Student: How does a small protein grip a site made mostly of hydrocarbon side chains, bordered by a strand whose polar backbone needs hydrogen-bond partners? That is the problem a minibinder faces on this cobalamin adenosyltransferase from Pseudomonadota.

The target sequence is MEAATEKSDKLGIKINAAVTDNGGHLLAFLRMPGAFLHSVDIAIDKAYTAISFGFPTSEWDGILPPGSTLQEGIQTRDRLVSFGGGIPIIVDGQCIGGIGVSGGSEEEDAICAQAGIDAIS

The starting binder is SDDDGPVNFLFEVAPGTTSPVNQGLVAFVRYFMRVVMLKQAIRQTSSPRLRRRWRRMLRRSQRRLRRAVRRLKAARRAAVAAQ

The two are predicted to dock like this:
Amino acid sequence: MEAATEKSDKLGIKINAAVTDNGGHLLAFLRMPGAFLHSVDIAIDKAYTAISFGFPTSEWDGILPPGSTLQEGIQTRDRLVSFGGGIPIIVDGQCIGGIGVSGGSEEEDAICAQAGIDAIS
Amino acid sequence: SDDDGPVNFLFEVAPGTTSPVNQGLVAFVRYFMRVVMLKQAIRQTSSPRLRRRWRRMLRRSQRRLRRAVRRLKAARRAAVAAQ
């Protein structure tokens, strides 16, 4: 047994973010060192999903019956993210952009998304 | 510590982001994420000294975030009024 099993304390899980305009075009991104490509792409897709549907991506669980054909079908769509971390930026009842947060736990990303909604209000 | 403040992140703005509304969105996300990262660092540190420093930074960042939100809303409303 040559492999030393080391408990991975990967404290390197880092928050990433992206912001889009209301057409889903990337305006800016933020990345922590070491997790750039894939984590940023997820954040971008969260922002895109949020502006496409107009509600936080964490709310998908309340809309899709668990195990339904609809849940399985919609989740295979390119760029769709059905878990927390995406928020629409709404001013005067109009979505003007989206923000996506990735790199934390799903719960942390969803808490971040809710805090973003609260900050706009 | 000598190599990480909780807000040492790369922030890249897409080329051609020029409208005041889009600039406001960028500013909003910059300070919003700064607040998020400081809150996370405060929860995770065991150092009372770092926690106190980061709480001061957090309060400043929250003020900046509120200002960015006001400016974003003002820019959006001005853009609508000009249509």
């Amino acid at each position: 047994m040559e492999a030393a099993t080391e408990k991975s304390d990967k404290l390197g899980i880092k928050i990433n973010a992206a912001v889009t305009d209301n057409g889903g075009h990337l305006l800016a991104f933020l990345r922590m060192p070491g997790a750039f490509l894939h984590s940023v792409d997820i954040a971008i897709d969260k922002a895109y999903t949020a502006i496409s549907f107009g509600f936080p991506t964490s709310e998908w669980d309340g809309i899709l019956p668990p195990g339904s054909t609809l849940q399985e079908g919609i989740q295979t769509r390119d760029r769709l993210v059905s878990f927390g971390g995406g928020i629409p930026i709404i001013v005067d009842g109009q979505c003007i952009g989206g923000i996506g947060v990735s790199g934390g736990s799903e719960e942390e990303d969803a808490i971040c998304a809710q805090a973003g909604i609260d900050a706009i209000s | 510590s000598d190599d990480d403040g909780p807000v040492n992140f790369l922030f890249e703005v897409a080329p051609g982001t020029t409208s005041p509304v889009n600039q406001g969105l960028v500013a909003f996300v910059r300070y919003f994420m700064r607040v998020v990262m400081l809150k996370q660092a405060i929860r995770q540190t065991s150092s009372p000294r770092l926690r106190r420093r980061w709480r001061r930074m957090l309060r400043r960042s929250q003020r900046r975030l509120r200002r960015a939100v006001r400016r974003l809303k003002a820019a959006r409303r001005a853009a609508v009024a000009a249509q």

Tutor: The structures here are modelled, so every binding effect is a prediction rather than a measurement. The starting binder, our first lead, pairs a short strand with the target's Leu27 to Arg31 stretch. Its first helix lies across the target's sheet and a neighbouring helix, while its second reaches target Val91, Ile96 and Ile120.

Student: Does binding rise after changing the binder's phenylalanine 9 to methionine and asparagine 22 to phenylalanine?

Tutor: No, predicted binding falls sharply. In the lead, loop residue Phe9 touches target Leu30, and Asn22 in the first helix touches target Leu27. The new design has no reliable placement on the target, and neither replacement can be blamed alone.

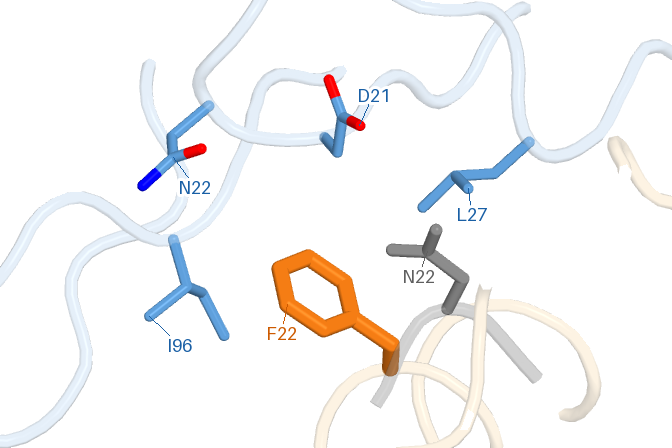
Binder asparagine 22 to phenylalanine, with the old side chain gray, the new one orange, and target Asp21, Asn22, Leu27 and Ile96 blue. The close-ups each come from a single predicted structure, whose polar contacts are dashed; a bond that most other predictions lack is treated as absent in the text.

Student: How does leucine 25 to tyrosine affect recognition of the target?

Tutor: Predicted recognition suffers badly. Leu25, in the first helix, nestles among target Leu27, Ile89 and Ile96. With tyrosine, no convincing complex emerges, perhaps because a rigid ring is too bulky for that space.

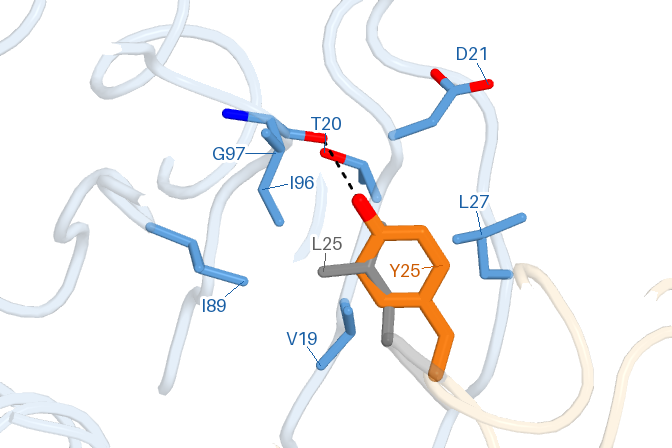
Binder leucine 25 to tyrosine, near target Val19, Leu27, Ile89 and Ile96.

Student: Compared with the current lead, do leucine 72 to isoleucine and lysine 73 to glutamate improve binding?

Tutor: No, modelled binding declines steeply. On the second helix, Leu72 meets target Ile96, while Lys73 lies against target Val91 and Ile120 and hydrogen-bonds to the latter's backbone. Glutamate cannot donate that bond, which may matter, but both residues change and the resulting placement is uncertain.

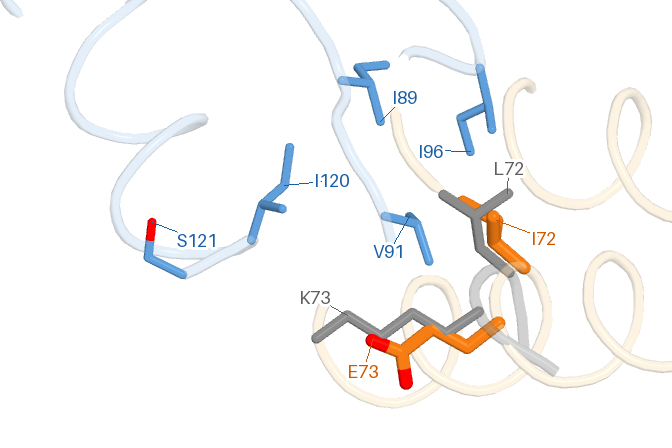
Binder leucine 72 to isoleucine and lysine 73 to glutamate, near target Val91, Ile96 and Ile120.

Student: Were the binder to change methionine 33 to asparagine, how would it fare?

Tutor: Far worse than the lead, by prediction. Met33 reaches from the first helix to target Ile15, Ala17 and Leu30. Asparagine gives no dependable bound structure, plausibly because a short polar amide covers this greasy patch poorly.

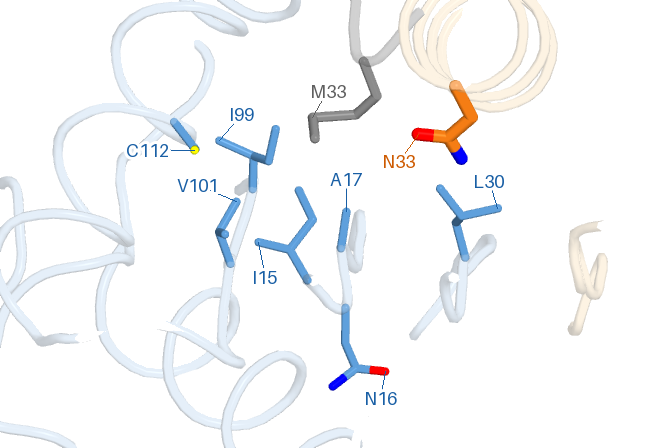
Binder methionine 33 to asparagine, near target Ile15, Ala17 and Leu30.

Student: Would you classify alanine 14 to tryptophan with phenylalanine 28 to valine as affinity-enhancing, affinity-reducing or neutral?

Tutor: Strongly affinity-reducing, as computed. In the binder's loop, Trp14 keeps alanine's contact and backbone bond with target Leu27 and adds target Leu26 and Phe29. However, Val28 in the first helix loses phenylalanine's hold on target Ile89 and Ile120. The binder shifts, and its Lys73 also releases Ile120. Either replacement could be responsible.

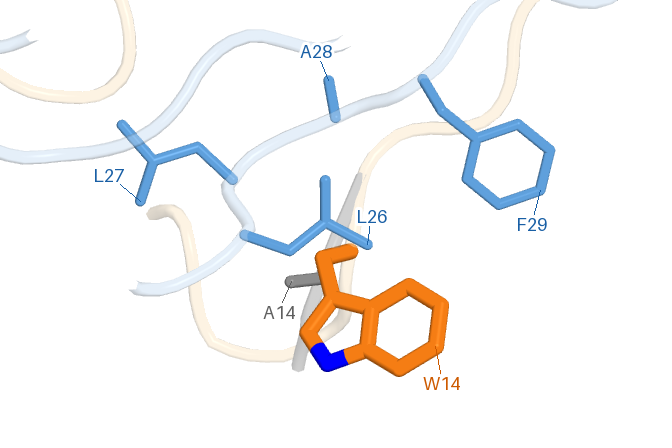
Binder alanine 14 to tryptophan, near target Leu26, Leu27 and Phe29.

Student: Is glutamate 12 to methionine with valine 69 to leucine harmful or helpful?

Tutor: Harmful, the predictions suggest. Met12 keeps the strand's backbone bond to target Phe29 and now rests against that residue, while Leu69 on the second helix touches target Ile120 as valine does. Elsewhere, binder Met33 loses target Ile15, and binder Lys73 stops leaning on Ile120, losses that may outweigh the gain.

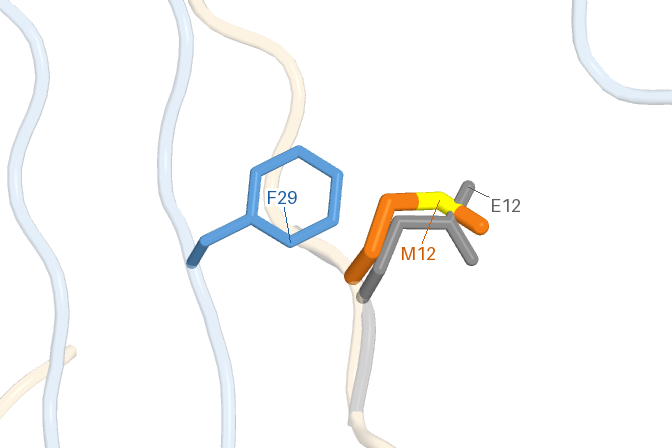
Binder glutamate 12 to methionine, beside target Phe29.

Student: Does binding rise after changing valine 29 to leucine?

Tutor: Yes, it is predicted to rise, and this becomes the current lead. Valine at this first-helix position touches target Val19 and Ile99; leucine keeps both and adds Ala18 and Ala28. Binder Phe28 also gains target Ile99 and Ala119, though binder Lys73 loses its packing against target Ile120. The small alanines probably leave a hollow that the longer side chain fills better.

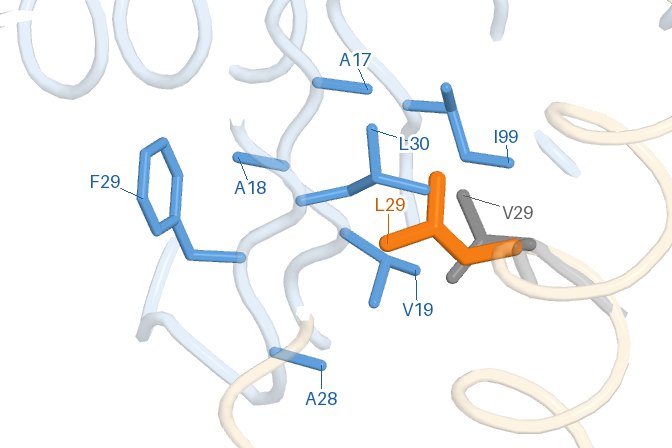
Binder valine 29 to leucine, near target Ala18, Val19, Ala28 and Ile99.

Student: What does phenylalanine 11 to tyrosine do to recognition?

Tutor: Predicted recognition looks essentially the same. Either ring on the binder's strand covers target Ala28 and Leu30, although some helix contacts rearrange. The hydroxyl seems tolerated without adding anything, so Phe11 stays.

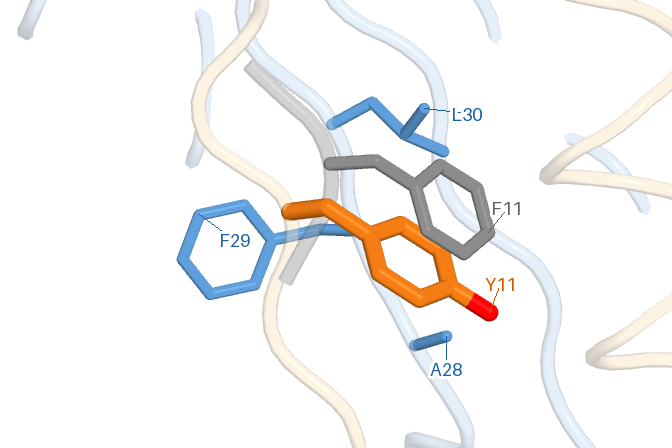
Binder phenylalanine 11 to tyrosine, near target Ala28, Phe29 and Leu30.

Student: Does the leucine 25 to tryptophan version bind better than the current lead?

Tutor: No, expected binding declines greatly. Leucine's fit against target Leu27, Ile89 and Ile96 gives way to a complex with no trustworthy arrangement. Together with the tyrosine result, this suggests that large aromatics do not fit here.

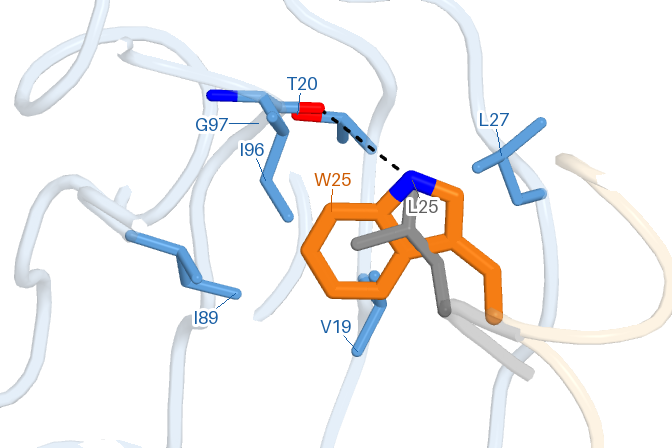
Binder leucine 25 to tryptophan, near target Leu27, Ile89 and Ile96.

Student: How would the binder fare with phenylalanine 32 to tyrosine and methionine 33 to phenylalanine?

Tutor: It is expected to fare far worse. On the first helix, Tyr32 retains target Cys112, Ala115 and Gly116 and adds hydrogen bonds to the backbone there, but loses Ile87. Phe33 keeps target Ala17 and Leu30, trading Cys112 for Ile15, Ile99 and Val101. Meanwhile, binder Phe28 loses target Ile89 and Ala119, and binder Leu29 loses target Ile99. The added bulk may unsettle these neighbours.

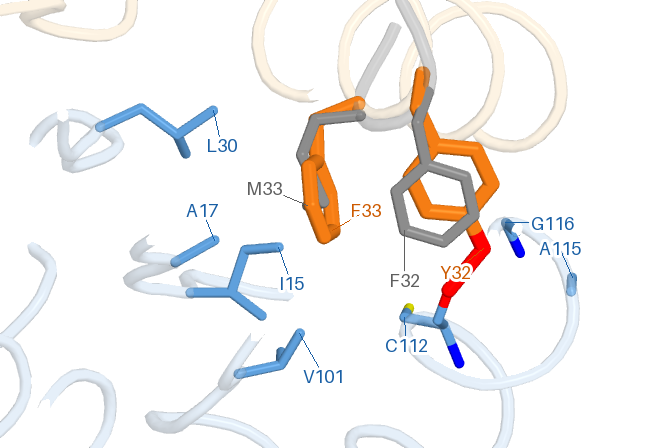
Binder phenylalanine 32 to tyrosine and methionine 33 to phenylalanine, near target Ala17, Leu30, Cys112 and Gly116.

Student: How would you classify leucine 29 to phenylalanine with arginine 76 to valine?

Tutor: Affinity-enhancing in the predictions, and both pass into the current lead. Binder Phe29 keeps target Ala18, Val19 and Ala28, gains Ala17 and the target's own Phe29, and loses Ile99. On the second helix, Val76 keeps target Val91 and Ile96 and exchanges arginine's hydrogen bond to Gln94 for packing. The binder shifts and its strand pairing rearranges. This design alone cannot apportion the credit.

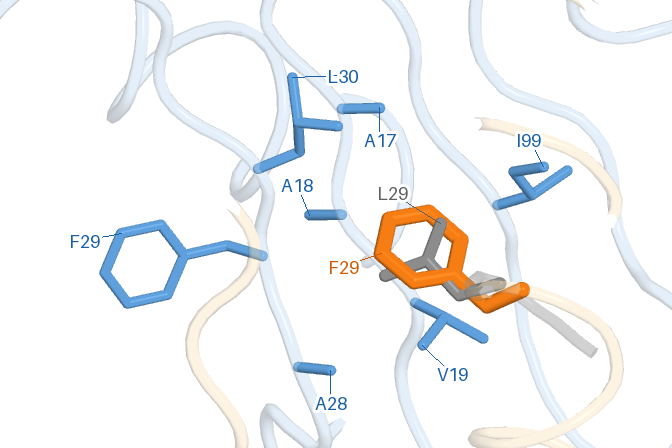
Binder leucine 29 to phenylalanine, near target Ala17, Val19, Ala28 and Phe29.

Student: Does binding rise with valine 26 to arginine and lysine 73 to valine?

Tutor: No, computed binding drops a long way. Arg26 in the first helix still touches target Leu27 and bonds to its backbone, but loses Ala28. Val73 touches target Val91, giving up lysine's hydrogen bonds to the backbone of Ile120 and Ser121. The binder moves, and its Phe28 leaves target Gly116 and Ile120. Both the lost bonds and a charge beside nonpolar surface are plausible costs.

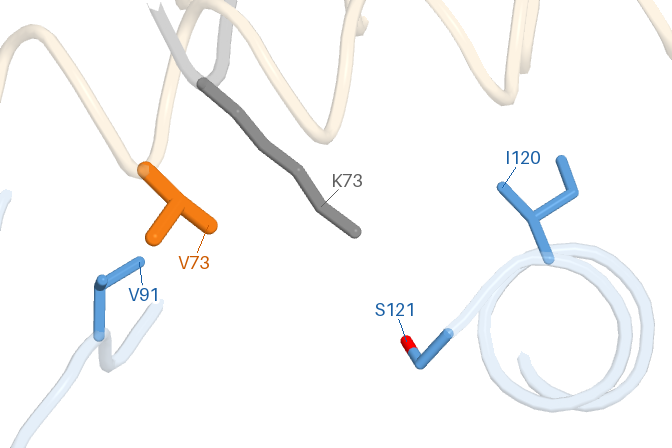
Binder lysine 73 to valine, near target Val91, Ile120 and Ser121.

Student: How does recognition respond to phenylalanine 32 to tryptophan and arginine 77 to isoleucine?

Tutor: Modelled recognition suffers severely. Trp32 keeps target Ile99, Cys112, Ala115 and Gly116, adding Val101, Ala113 and a hydrogen bond to Ala115's backbone. Position 77 on the second helix only grazes target Asp92 either way. The strand pairing rearranges, but the contacts do not clearly explain so large a loss.

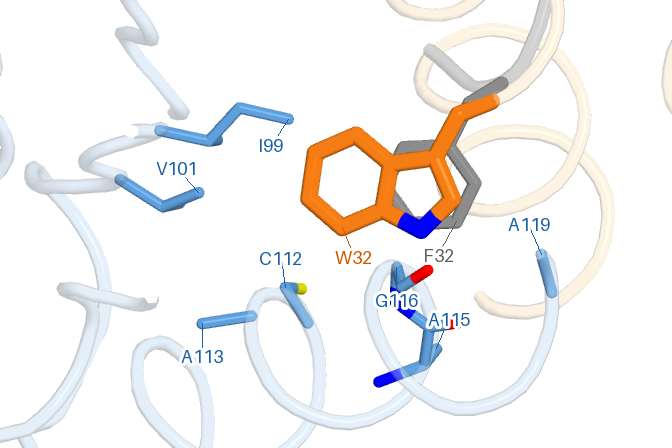
Binder phenylalanine 32 to tryptophan, near target Ile99, Val101, Cys112 and Ala115.

Student: Against the current lead, does returning phenylalanine 29 to leucine improve binding?

Tutor: No, predicted binding is on a par, so phenylalanine stays. Leucine covers the same target Ala17, Ala18, Val19 and Ala28, missing target Phe29. This design differs from the previous lead only by Val76, which points to that replacement as the main source of the paired gain.

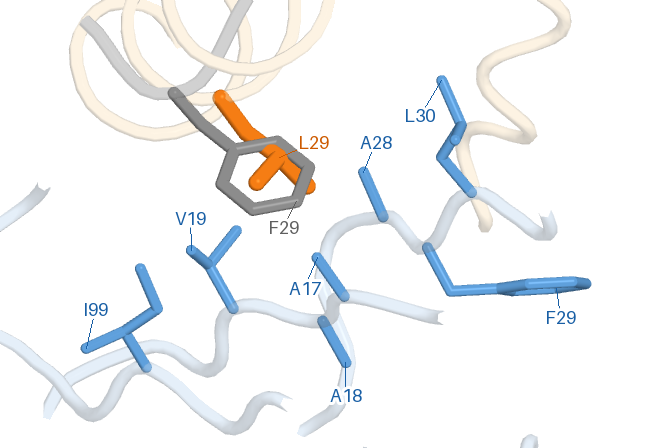
Binder phenylalanine 29 to leucine, near target Ala17, Ala18, Val19 and Ala28.

Student: Were the binder to carry phenylalanine 9 to glutamine and glutamate 12 to phenylalanine, how would it fare?

Tutor: On par with the lead, by prediction, so neither is kept. Gln9 retains target Pro33 and gains Leu30, but loses the backbone bond to Arg31. Where Glu12 only brushes the target, Phe12 rests on target Phe29 and pairs with its backbone. Binder Val13 loses its backbone bond to target Leu27, so gains and losses may cancel.

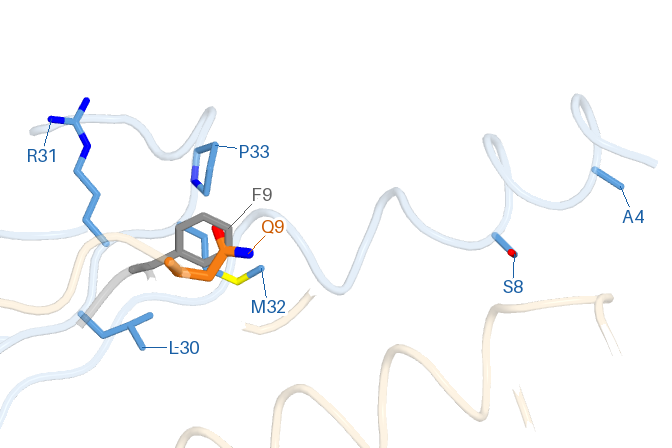
Binder phenylalanine 9 to glutamine, near target Leu30, Arg31 and Pro33.

Student: Is asparagine 22 to tyrosine with phenylalanine 29 to serine affinity-enhancing, affinity-reducing or neutral?

Tutor: Heavily affinity-reducing, as modelled. Tyr22 touches target Leu27 just as asparagine does, but Ser29 keeps only target Val19 from the ring's broad footprint, and the binder shifts. Emptying that hollow is a likely cause, though tyrosine may contribute.

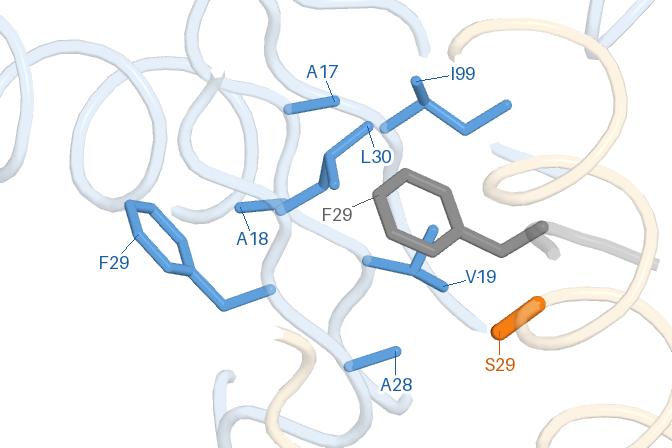
Binder phenylalanine 29 to serine, near target Ala17, Ala18, Val19 and Ala28.

Student: Is phenylalanine 9 to alanine with threonine 17 to valine harmful or helpful?

Tutor: Helpful, the predictions indicate, and both are kept. Ala9 touches target Leu30, giving up Pro33 and the backbone bond to target Arg31, which binder Leu10 takes over. Loop residue Thr17 has no consistent partner, whereas Val17 meets target Leu27. Swapping a hydroxyl for a methyl plausibly suits that leucine, but neither replacement is tested alone.

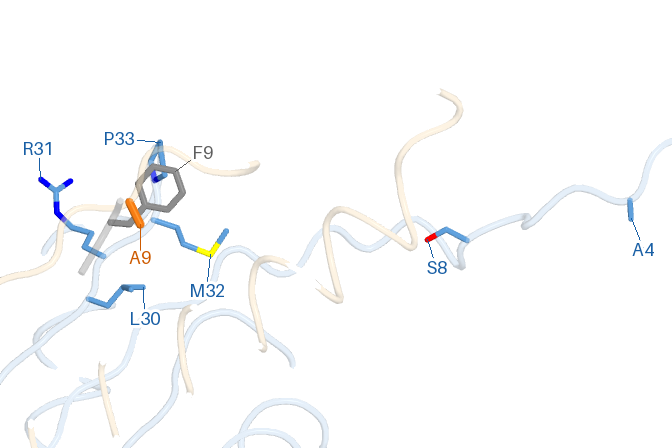
Binder phenylalanine 9 to alanine, near target Leu30, Arg31 and Pro33.

Student: Which design is best overall?

Tutor: That one, which is predicted to bind far better than the start, with a confidently modelled interface. It carries phenylalanine 9 to alanine, threonine 17 to valine, valine 29 to phenylalanine and arginine 76 to valine.

Its sequence is SDDDGPVNALFEVAPGVTSPVNQGLVAFFRYFMRVVMLKQAIRQTSSPRLRRRWRRMLRRSQRRLRRAVRRLKAAVRAAVAAQ

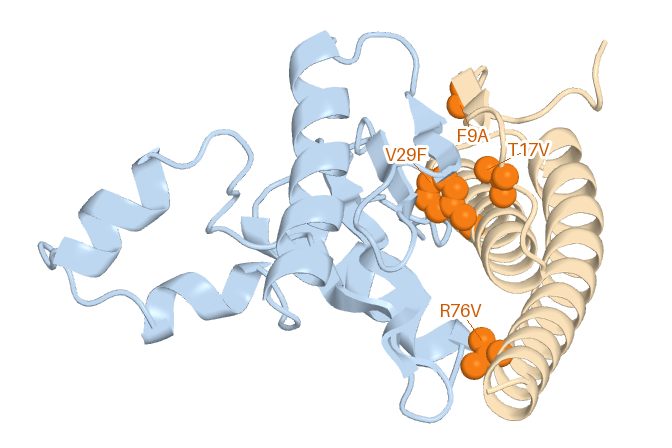
The whole final complex, with the target pale blue, the binder pale orange, and side chains that differ from the start as orange spheres.

Student: So what does this target want from a binder?

Tutor: The predictions favor a well-fitted nonpolar face on the first helix. That means Leu25 against target Leu27, Ile89 and Ile96, leucine or phenylalanine at 29 over target Val19 and its neighbouring alanines, Phe28 and Phe32 against the target's helix, and Met33 on target Ala17 and Leu30.

Alongside, they favor backbone pairing from binder residues 10, 12 and 14 to the target's strand, with either phenylalanine or tyrosine at 11, and Ala9 and Val17 together in the flanking loops. On the second helix, they favor Val76 against target Val91 and Ile96, and designs retaining Lys73 to donate hydrogen bonds near target Ile120.

They disfavor large aromatics at binder position 25 and a short polar residue at 33. Paired replacements also caution, less decisively, against shrinking 28, serine at 29, arginine at 26, aromatics at 22, or enlarging 32. Extra contacts alone do not ensure better predicted binding, since the rest of the interface has to accommodate them.